Nanobody substitutions against an Elizabethkingia T9SS sorting signal protein

The target is a T9SS sorting signal type C domain-containing protein from Elizabethkingia.

Target sequence: MTPIGNYYVNLQVSDPRFKLKSVTIYAIIGKPIIKLDNINLSMVKLPTEQLKPGKYLIKYTLSNNINQVMQLIRE

Starting nanobody, numbered sequentially along the chain: QVQLQESGGGLVQAGGSLRLSCAASGQTSSIKSMGWFRQAPGKEREFVALINLEEGITYYADSVQGRFTISRDNAETTVYLQMNSLKPEDTAVYYCAASRNPYRVLARYMDYWGQGTQVTVSS

Predicted structure:
């Protein structure tokens, strides 16, 4: 039986002018863990089941090629 | 019932390239993601790359990002893994896998597995 919840997190771009292109999940110390490419959506489900509890950085690239960073805390 | 058949493995020099293919047959409409895992001797099977067949989103492990590219044909029943800049540590049996759930990247959550194809990268 697959556990419900906590195996993905939604990442959504609130500005309707832009979509996600790619996302990279990093450990807080900067080590990359997984990259998502070819998104072309305003929201994507990030696979988080392999992440142990801790702090992570989410770097994402928007359709205008601007990079953004946010923090994710996994319990 | 789904069957997965890998091809394209072999022996290659470090720095070289290989292209793996995985053809799915049977009730393929139930598949939501397809991709590749690998297992080196004495190690656990590890995630390499996956593609979401509905959205086209591709997922890569850090160890292969920038060197490997996963793609699919227009019919979405065959996926490919283009492996460039190969290193000896890429040596492993590569397994095609498929899932009815597009958001799972751990081996234990894959629903279907191929038989594996050996990739050996000489130093």
């Amino acid at each position: 039986m697959t556990p419900i919840g906590n195996y993905y997190v939604n990442l959504q771009v609130s500005d309707p002018r832009f979509k996600l292109k790619s996302v990279t999940i990093y450990a807080i110390i900067g080590k990359p863990i997984i990259k998502l490419d070819n998104i072309n959506l305003s929201m994507v489900k990030l696979p988080t089941e392999q992440l142990k509890p801790g702090k992570y950085l989410i770097k994402y690239t928007l359709s205008n090629n601007i990079n953004q960073v946010m923090q994710l805390i996994r319990e | 019932q789904v069957q997965l058949q890998e091809s394209g493995g072999g022996l290659v020099q470090a720095g070289g390239s290989l292209r793996l293919s995985c053809a799915a047959s049977g009730q393929t409409s139930s598949i939501k993601s397809m991709g590749w895992f690998r297992q080196a001797p004495g190690k656990e099977r590890e995630f390499v790359a996956l593609i979401n067949l509905e959205e086209g989103i591709t997922y890569y492990a850090d160890s292969v990002q920038g060197r490997f590219t996963i793609s699919r044909d227009n019919a979405e029943t065959t996926v490919y893994l283009q492996m460039n800049s190969l290193k000896p540590e890429d040596t492993a049996v590569y397994y095609c896998a498929a899932s009815r759930n597009p958001y799972r990247v751990l081996a234990r959550y894959m629903d279907y597995w191929g038989q594996g194809t050996q990739v050996t990268v000489s130093s």

All structures and effects described here come from computation, and none has been measured in the laboratory.

The first variant combines E55D, V105A and L106F, and its predicted affinity is far lower than that of the starting design. Originally, Glu55 in CDR2 rests against target Leu41. In CDR3, Val105 lies on target Pro47, Leu106 meets target Glu49 and Gln50, and both hydrogen-bond to Glu49 through their backbones. The variant cannot be placed reliably on the target, so its contacts are unknown. Shortening two side chains while enlarging a third may spoil the fit.

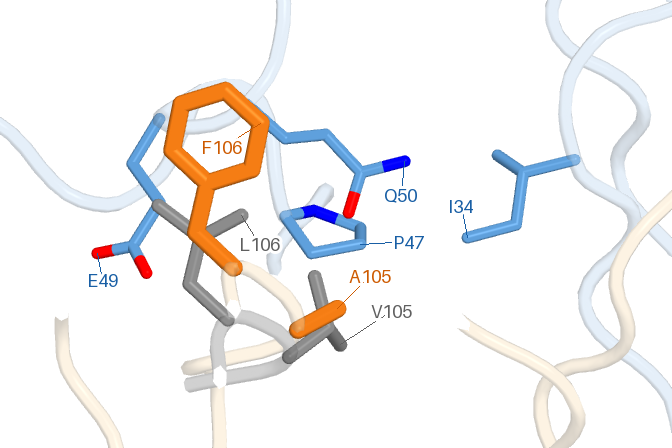
L106F and V105A near target Ile34, Pro47, Glu49 and Gln50, with old side chains in gray, new ones in orange and target residues in blue. Each close-up shows one of several predicted models, with close polar atoms joined by dashes; the text counts only contacts that most of the models share.

With I57Q, Y59W and Y109H, the modelled interaction gets much weaker than in the starting design, which remains the running best. Ile57 and Tyr59 of CDR2 normally cover a hydrophobic patch formed by target Ile34, Leu36, Ile39 and Pro47, while Tyr109 of CDR3 leans on target Glu49. No dependable binding arrangement emerges. A polar glutamine or an oversized tryptophan could suit that patch poorly, though the three effects cannot be separated.

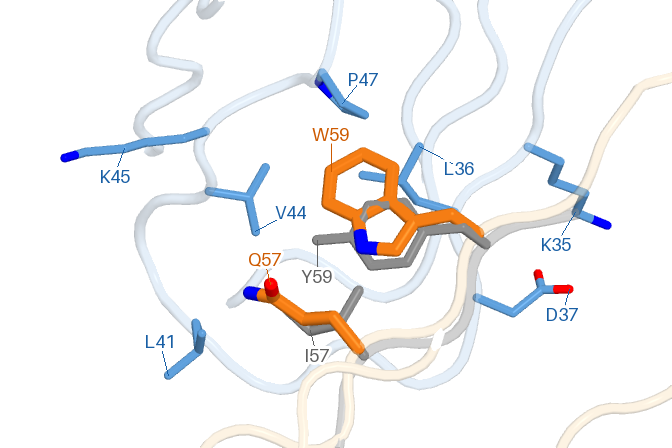
Y59W and I57Q beside target Leu36, Leu41, Val44 and Pro47.

E55D, R104I and V105I together are expected to reduce affinity sharply. Arg104 in the running best lies against target Tyr7 and forms a salt bridge with target Glu49, which isoleucine cannot do. That loss is a plausible cause, but the variant's position is uncertain, and the changes facing target Leu41 and Pro47 may also contribute.

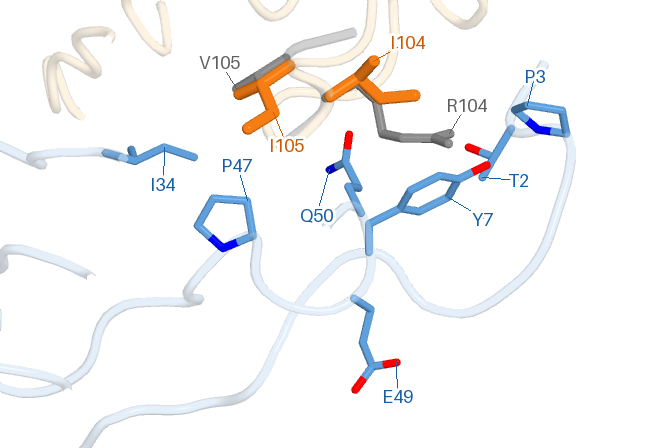
V105I and R104I with target Tyr7, Pro47, Glu49 and Gln50.

Y59N alone makes predicted affinity fall steeply. The binder's tyrosine ring spans target Ile34, Leu36 and Pro47, and with asparagine there is no longer a well-defined complex. A short, polar side chain probably leaves too much of this nonpolar surface uncovered.

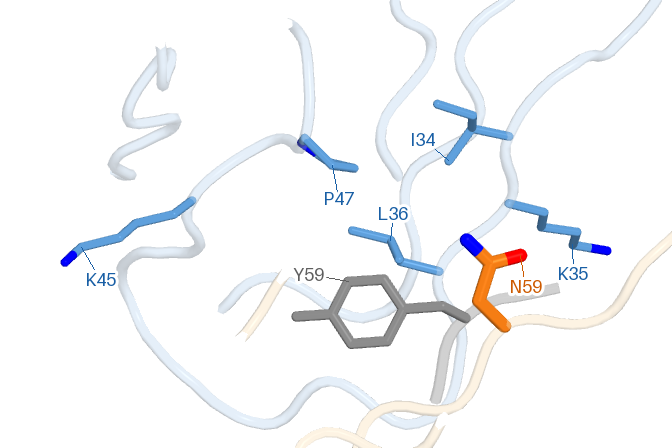
Y59N facing target Ile34, Leu36 and Pro47.

For N101R, in CDR3, predicted affinity is higher, and the variant becomes the running best. Asn101 only grazes target Tyr7, and arginine finds no lasting partner on the target. Elsewhere, framework Tyr60 loses its packing against target Asp37. These contacts do not account for the gain.

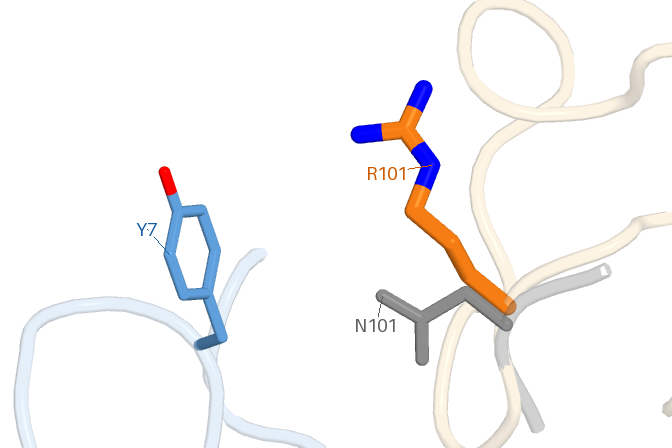
N101R near target Tyr7.

Adding G56L, I57Q and Y103E makes the modelled interaction much weaker, with no reliable placement. In the running best, the backbone of Gly56 hydrogen-bonds to target Asn38, Ile57 covers target Leu36 and Ile39, and Tyr103 rests on target Lys45. Leucine may crowd the turn or restrict its backbone, and the other two substitutions trade packing surface for polarity. Any charge attraction between the new glutamate and target Lys45 is not enough to rescue the combination.

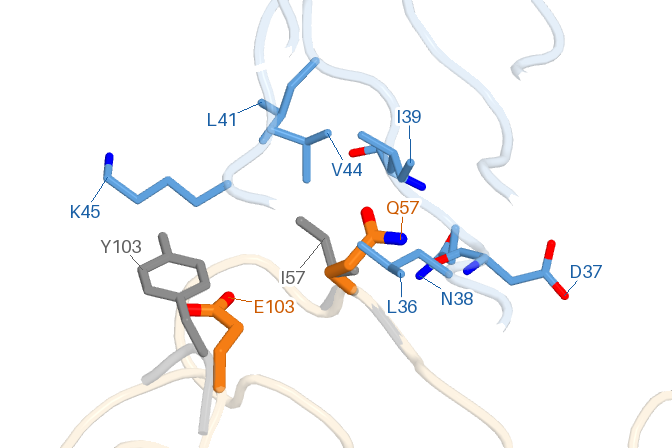
I57Q and Y103E laid onto the earlier design's pose, near target Leu36, Ile39 and Lys45.

Predicted affinity rises with I57P, Y103W and Y109R, and all three are carried forward. Proline keeps the contact with target Ile39 and exchanges Leu36 for Leu41 and Val44. Tryptophan extends from target Lys45 to Tyr7 and Tyr8. Arg109 packs against target Glu49 as tyrosine did, and adds a salt bridge. The binder's Tyr59 also gains a hydrogen bond to the backbone of target Lys45, while Arg104 leaves target Tyr7 and Val105 loses its backbone hydrogen bond to Glu49. Broader packing and a second charge pair plausibly outweigh the losses, but the credit belongs to the set.

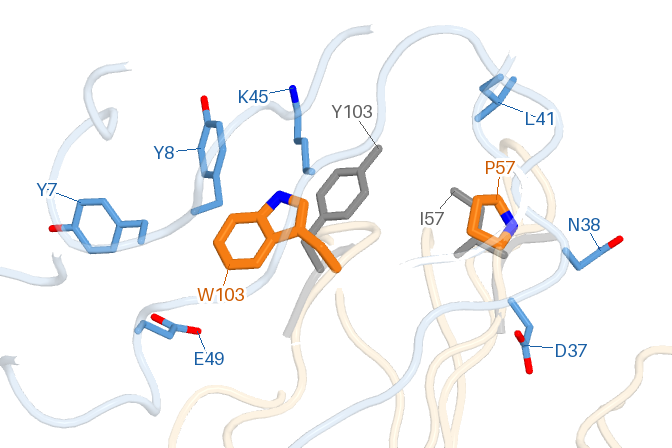
I57P and Y103W among target Tyr7, Tyr8, Leu41 and Lys45.

The variant carrying S30G, R100G and W103Y has far lower predicted affinity. Neither Ser30 in CDR1 nor Arg100 in CDR3 holds a stable contact with the target, and neither does the glycine replacing each. Tyr103 keeps target Tyr8 and Lys45 but gives up Tyr7, and Arg104 stops packing against target Glu49. These changes look modest for so large a drop. The glycines may loosen the binding loops, which contacts alone would not reveal.

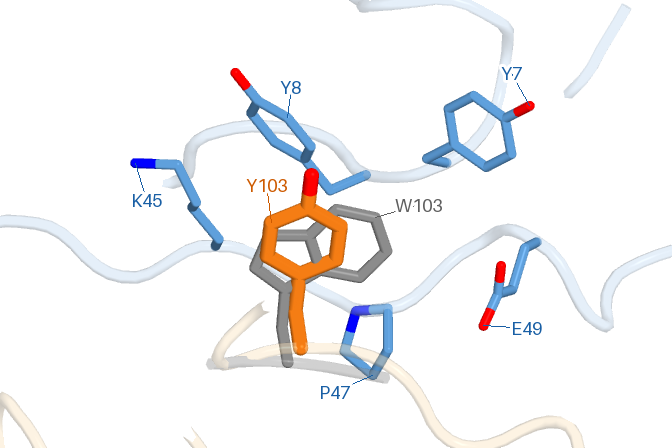
W103Y beside target Tyr7, Tyr8 and Lys45.

G56F, Y59F and R104P are expected to reduce affinity greatly, and the complex becomes uncertain. Phenylalanine at 56 adds bulk where glycine approaches target Asn38. At 59 it keeps the ring but lacks the hydroxyl, the likely donor to the backbone of target Lys45. Proline at 104 cannot form the salt bridge to target Glu49 and constrains the loop. Any of these could be responsible.

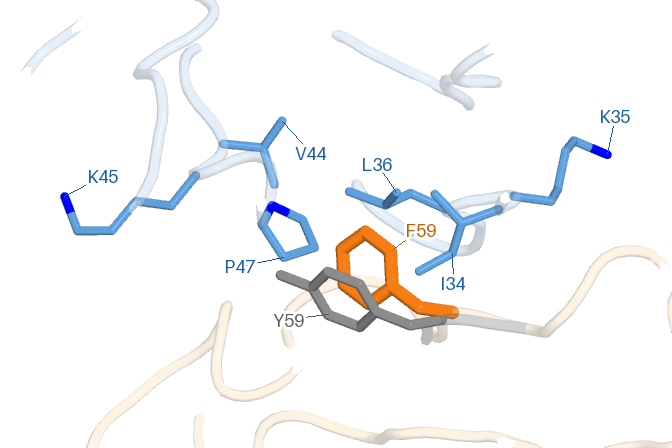
Y59F laid onto the earlier design's pose, with target Ile34, Leu36, Lys45 and Pro47.

With R101E, W103Y and M110Y, the modelled interaction gets stronger, giving a new running best. Positions 101 and 110 of CDR3 have no persistent target contact before or after. Tyr103 again keeps target Tyr8 and Lys45 without Tyr7, and Arg104 again loses its packing on target Glu49, so the contacts leave the gain unexplained. Since the same changes accompanied the two glycines, that earlier drop more likely traces to S30G or R100G than to W103Y. A positive charge at 101 also appears dispensable.

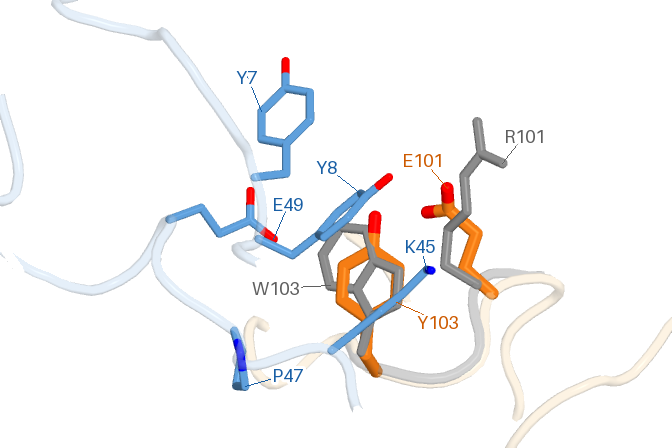
W103Y and R101E near target Tyr7, Tyr8, Lys45 and Glu49.

Predicted affinity falls a long way with P57L, V105L and L106R. In the running best, Pro57 sits against target Ile39, Leu41 and Val44, Val105 against target Ile34, Pro47 and Gln50, and Leu106 against target Glu49 and Gln50. The variant finds no convincing position. Its first two substitutions stay hydrophobic, so shape may matter at these sites, although the long, charged arginine could equally be the problem.

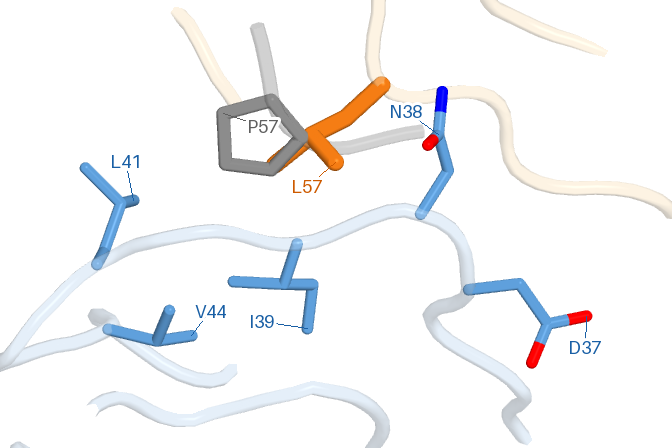
P57L facing target Ile39, Leu41 and Val44.

R108K leaves predicted affinity essentially unchanged and is not carried forward. Arg108 in CDR3 only brushes target Glu49, and lysine makes no sustained contact. The substitution preserves charge at the edge of the interface, so there is probably little to gain or lose.

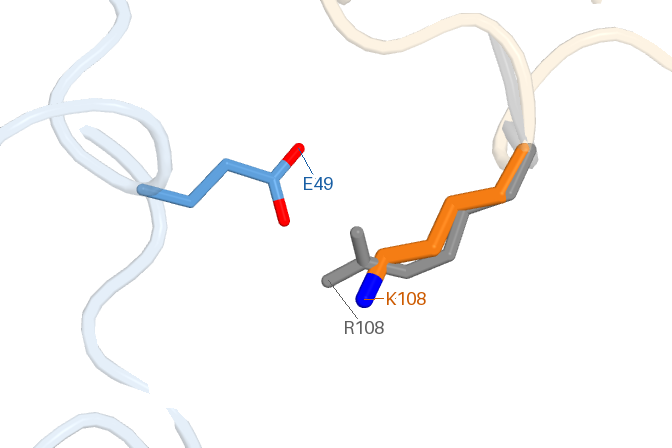
R108K near target Glu49.

After Y59P, the modelled interaction is much weaker and the binder has no settled placement. Tyr59 now packs on target Leu36 and Pro47 and hydrogen-bonds to the backbone of Lys45. Proline offers neither the reach nor the hydroxyl. It may also distort the binder strand whose Thr58 and Tyr60 pair, backbone to backbone, with target Asp37 and Lys35.

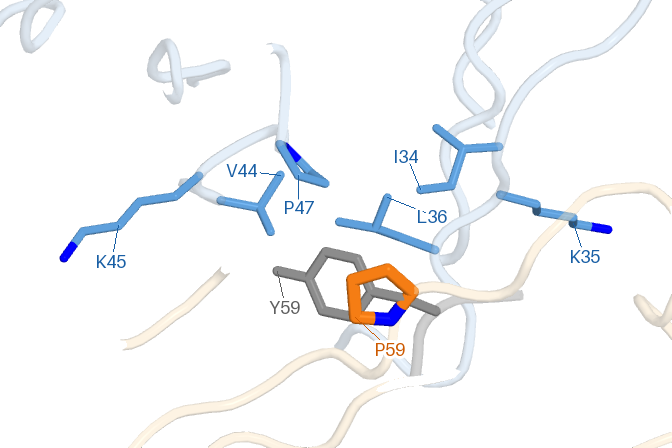
Y59P beside target Lys35, Leu36, Lys45 and Pro47.

V105E, on its own, is expected to reduce affinity severely. Valine fits against target Ile34, Pro47 and Gln50, whereas the glutamate variant yields no trustworthy complex. The likely cost is placing a negative charge on a largely nonpolar surface, close to the equally negative target Glu49.

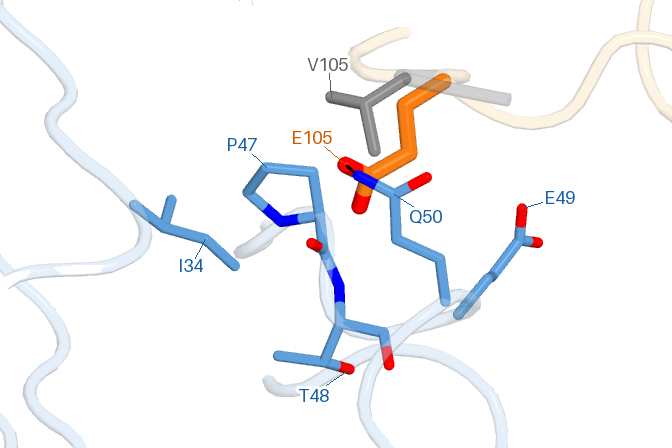
V105E with target Ile34, Pro47, Glu49 and Gln50.

For P57H, T58W and R109E, predicted affinity is far lower. Histidine puts a polar ring where proline meets target Ile39, Leu41 and Val44. Tryptophan replaces a threonine that hydrogen-bonds to the backbone of target Asp37, and glutamate reverses a charge paired with target Glu49. Repulsion and crowding are both plausible, but the variant's placement is too uncertain to distinguish them.

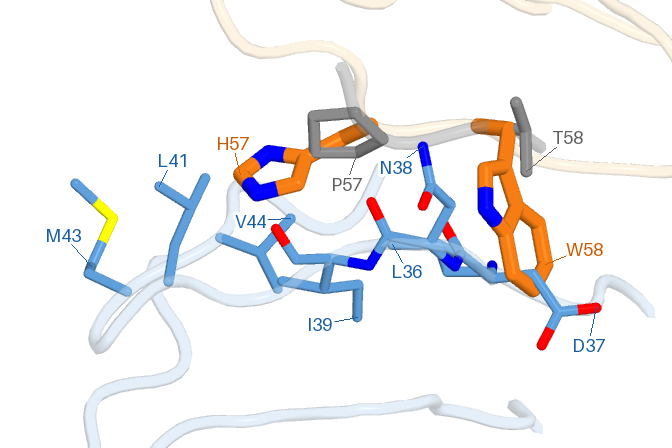
P57H and T58W laid onto the earlier design's pose, near target Asp37, Ile39, Leu41 and Val44.

P57I, R104K and R109S make the modelled interaction much weaker. Isoleucine returns to target Leu36 and Ile39, giving up Leu41 and Val44, and the binder's Tyr59 loses its hydrogen bond to target Lys45. Lys104 preserves a salt bridge to target Glu49, but Ser109 loses the other and hardly reaches that residue. This undoes much of what arrived with Pro57 and Arg109, supporting their value without separating their contributions.

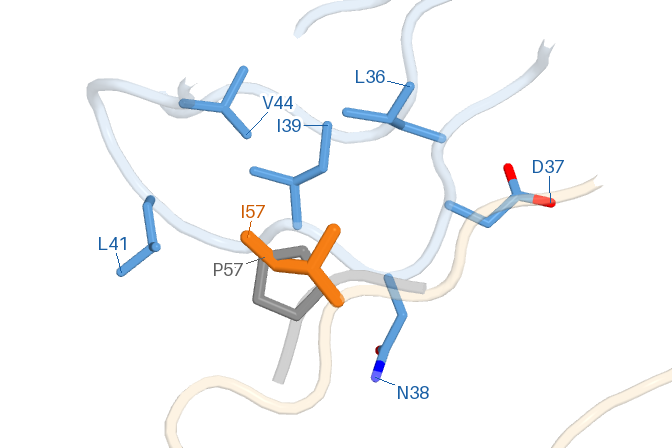
P57I among target Leu36, Ile39, Leu41 and Val44.

The best design overall is the variant produced by R101E, W103Y and M110Y. Relative to the start it carries I57P, N101E, Y109R and M110Y. Its predicted affinity is far higher, and its interface is modelled with confidence.

Final nanobody: QVQLQESGGGLVQAGGSLRLSCAASGQTSSIKSMGWFRQAPGKEREFVALINLEEGPTYYADSVQGRFTISRDNAETTVYLQMNSLKPEDTAVYYCAASREPYRVLARRYDYWGQGTQVTVSS

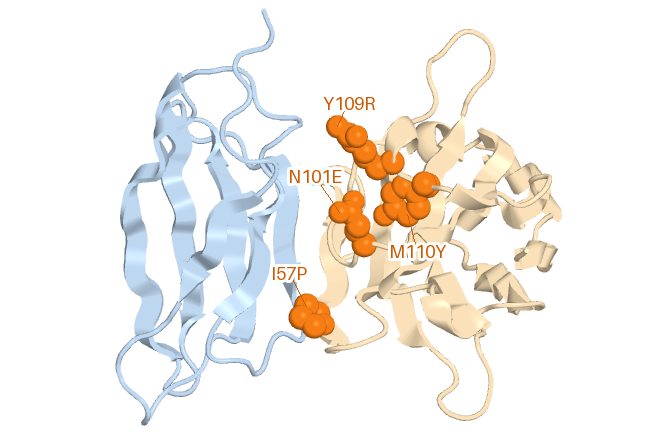
The whole final complex, with the target in pale blue, the binder in pale orange and side chains that differ from the start as orange spheres.

The predictions favor a binder that pairs with the target's Ile33 to Asp37 strand through the backbones of Thr58, Tyr60 and Asp62, with Asp62 also forming a salt bridge to target Lys31. Beside this strand, they favor compact nonpolar packing from Pro57 onto target Ile39, Leu41 and Val44, and a tyrosine at 59 that covers target Leu36 and Pro47 and hydrogen-bonds to the Lys45 backbone. In CDR3, they favor an aromatic ring at 103 against target Tyr8 and Lys45, valine at 105 against target Ile34 and Pro47, leucine at 106 against target Gln50, and arginines at 104 and 109 around target Glu49.

The clearest things to avoid, each tested alone, are asparagine or proline at 59 and glutamate at 105. Evidence from combined substitutions also argues against bulk at 56 or 58, polar residues at 57, loss of positive charge at 104 or 109, and glycine at 30 or 100. Position 108 accepts lysine, while position 101 can shift predicted affinity without a steady target contact.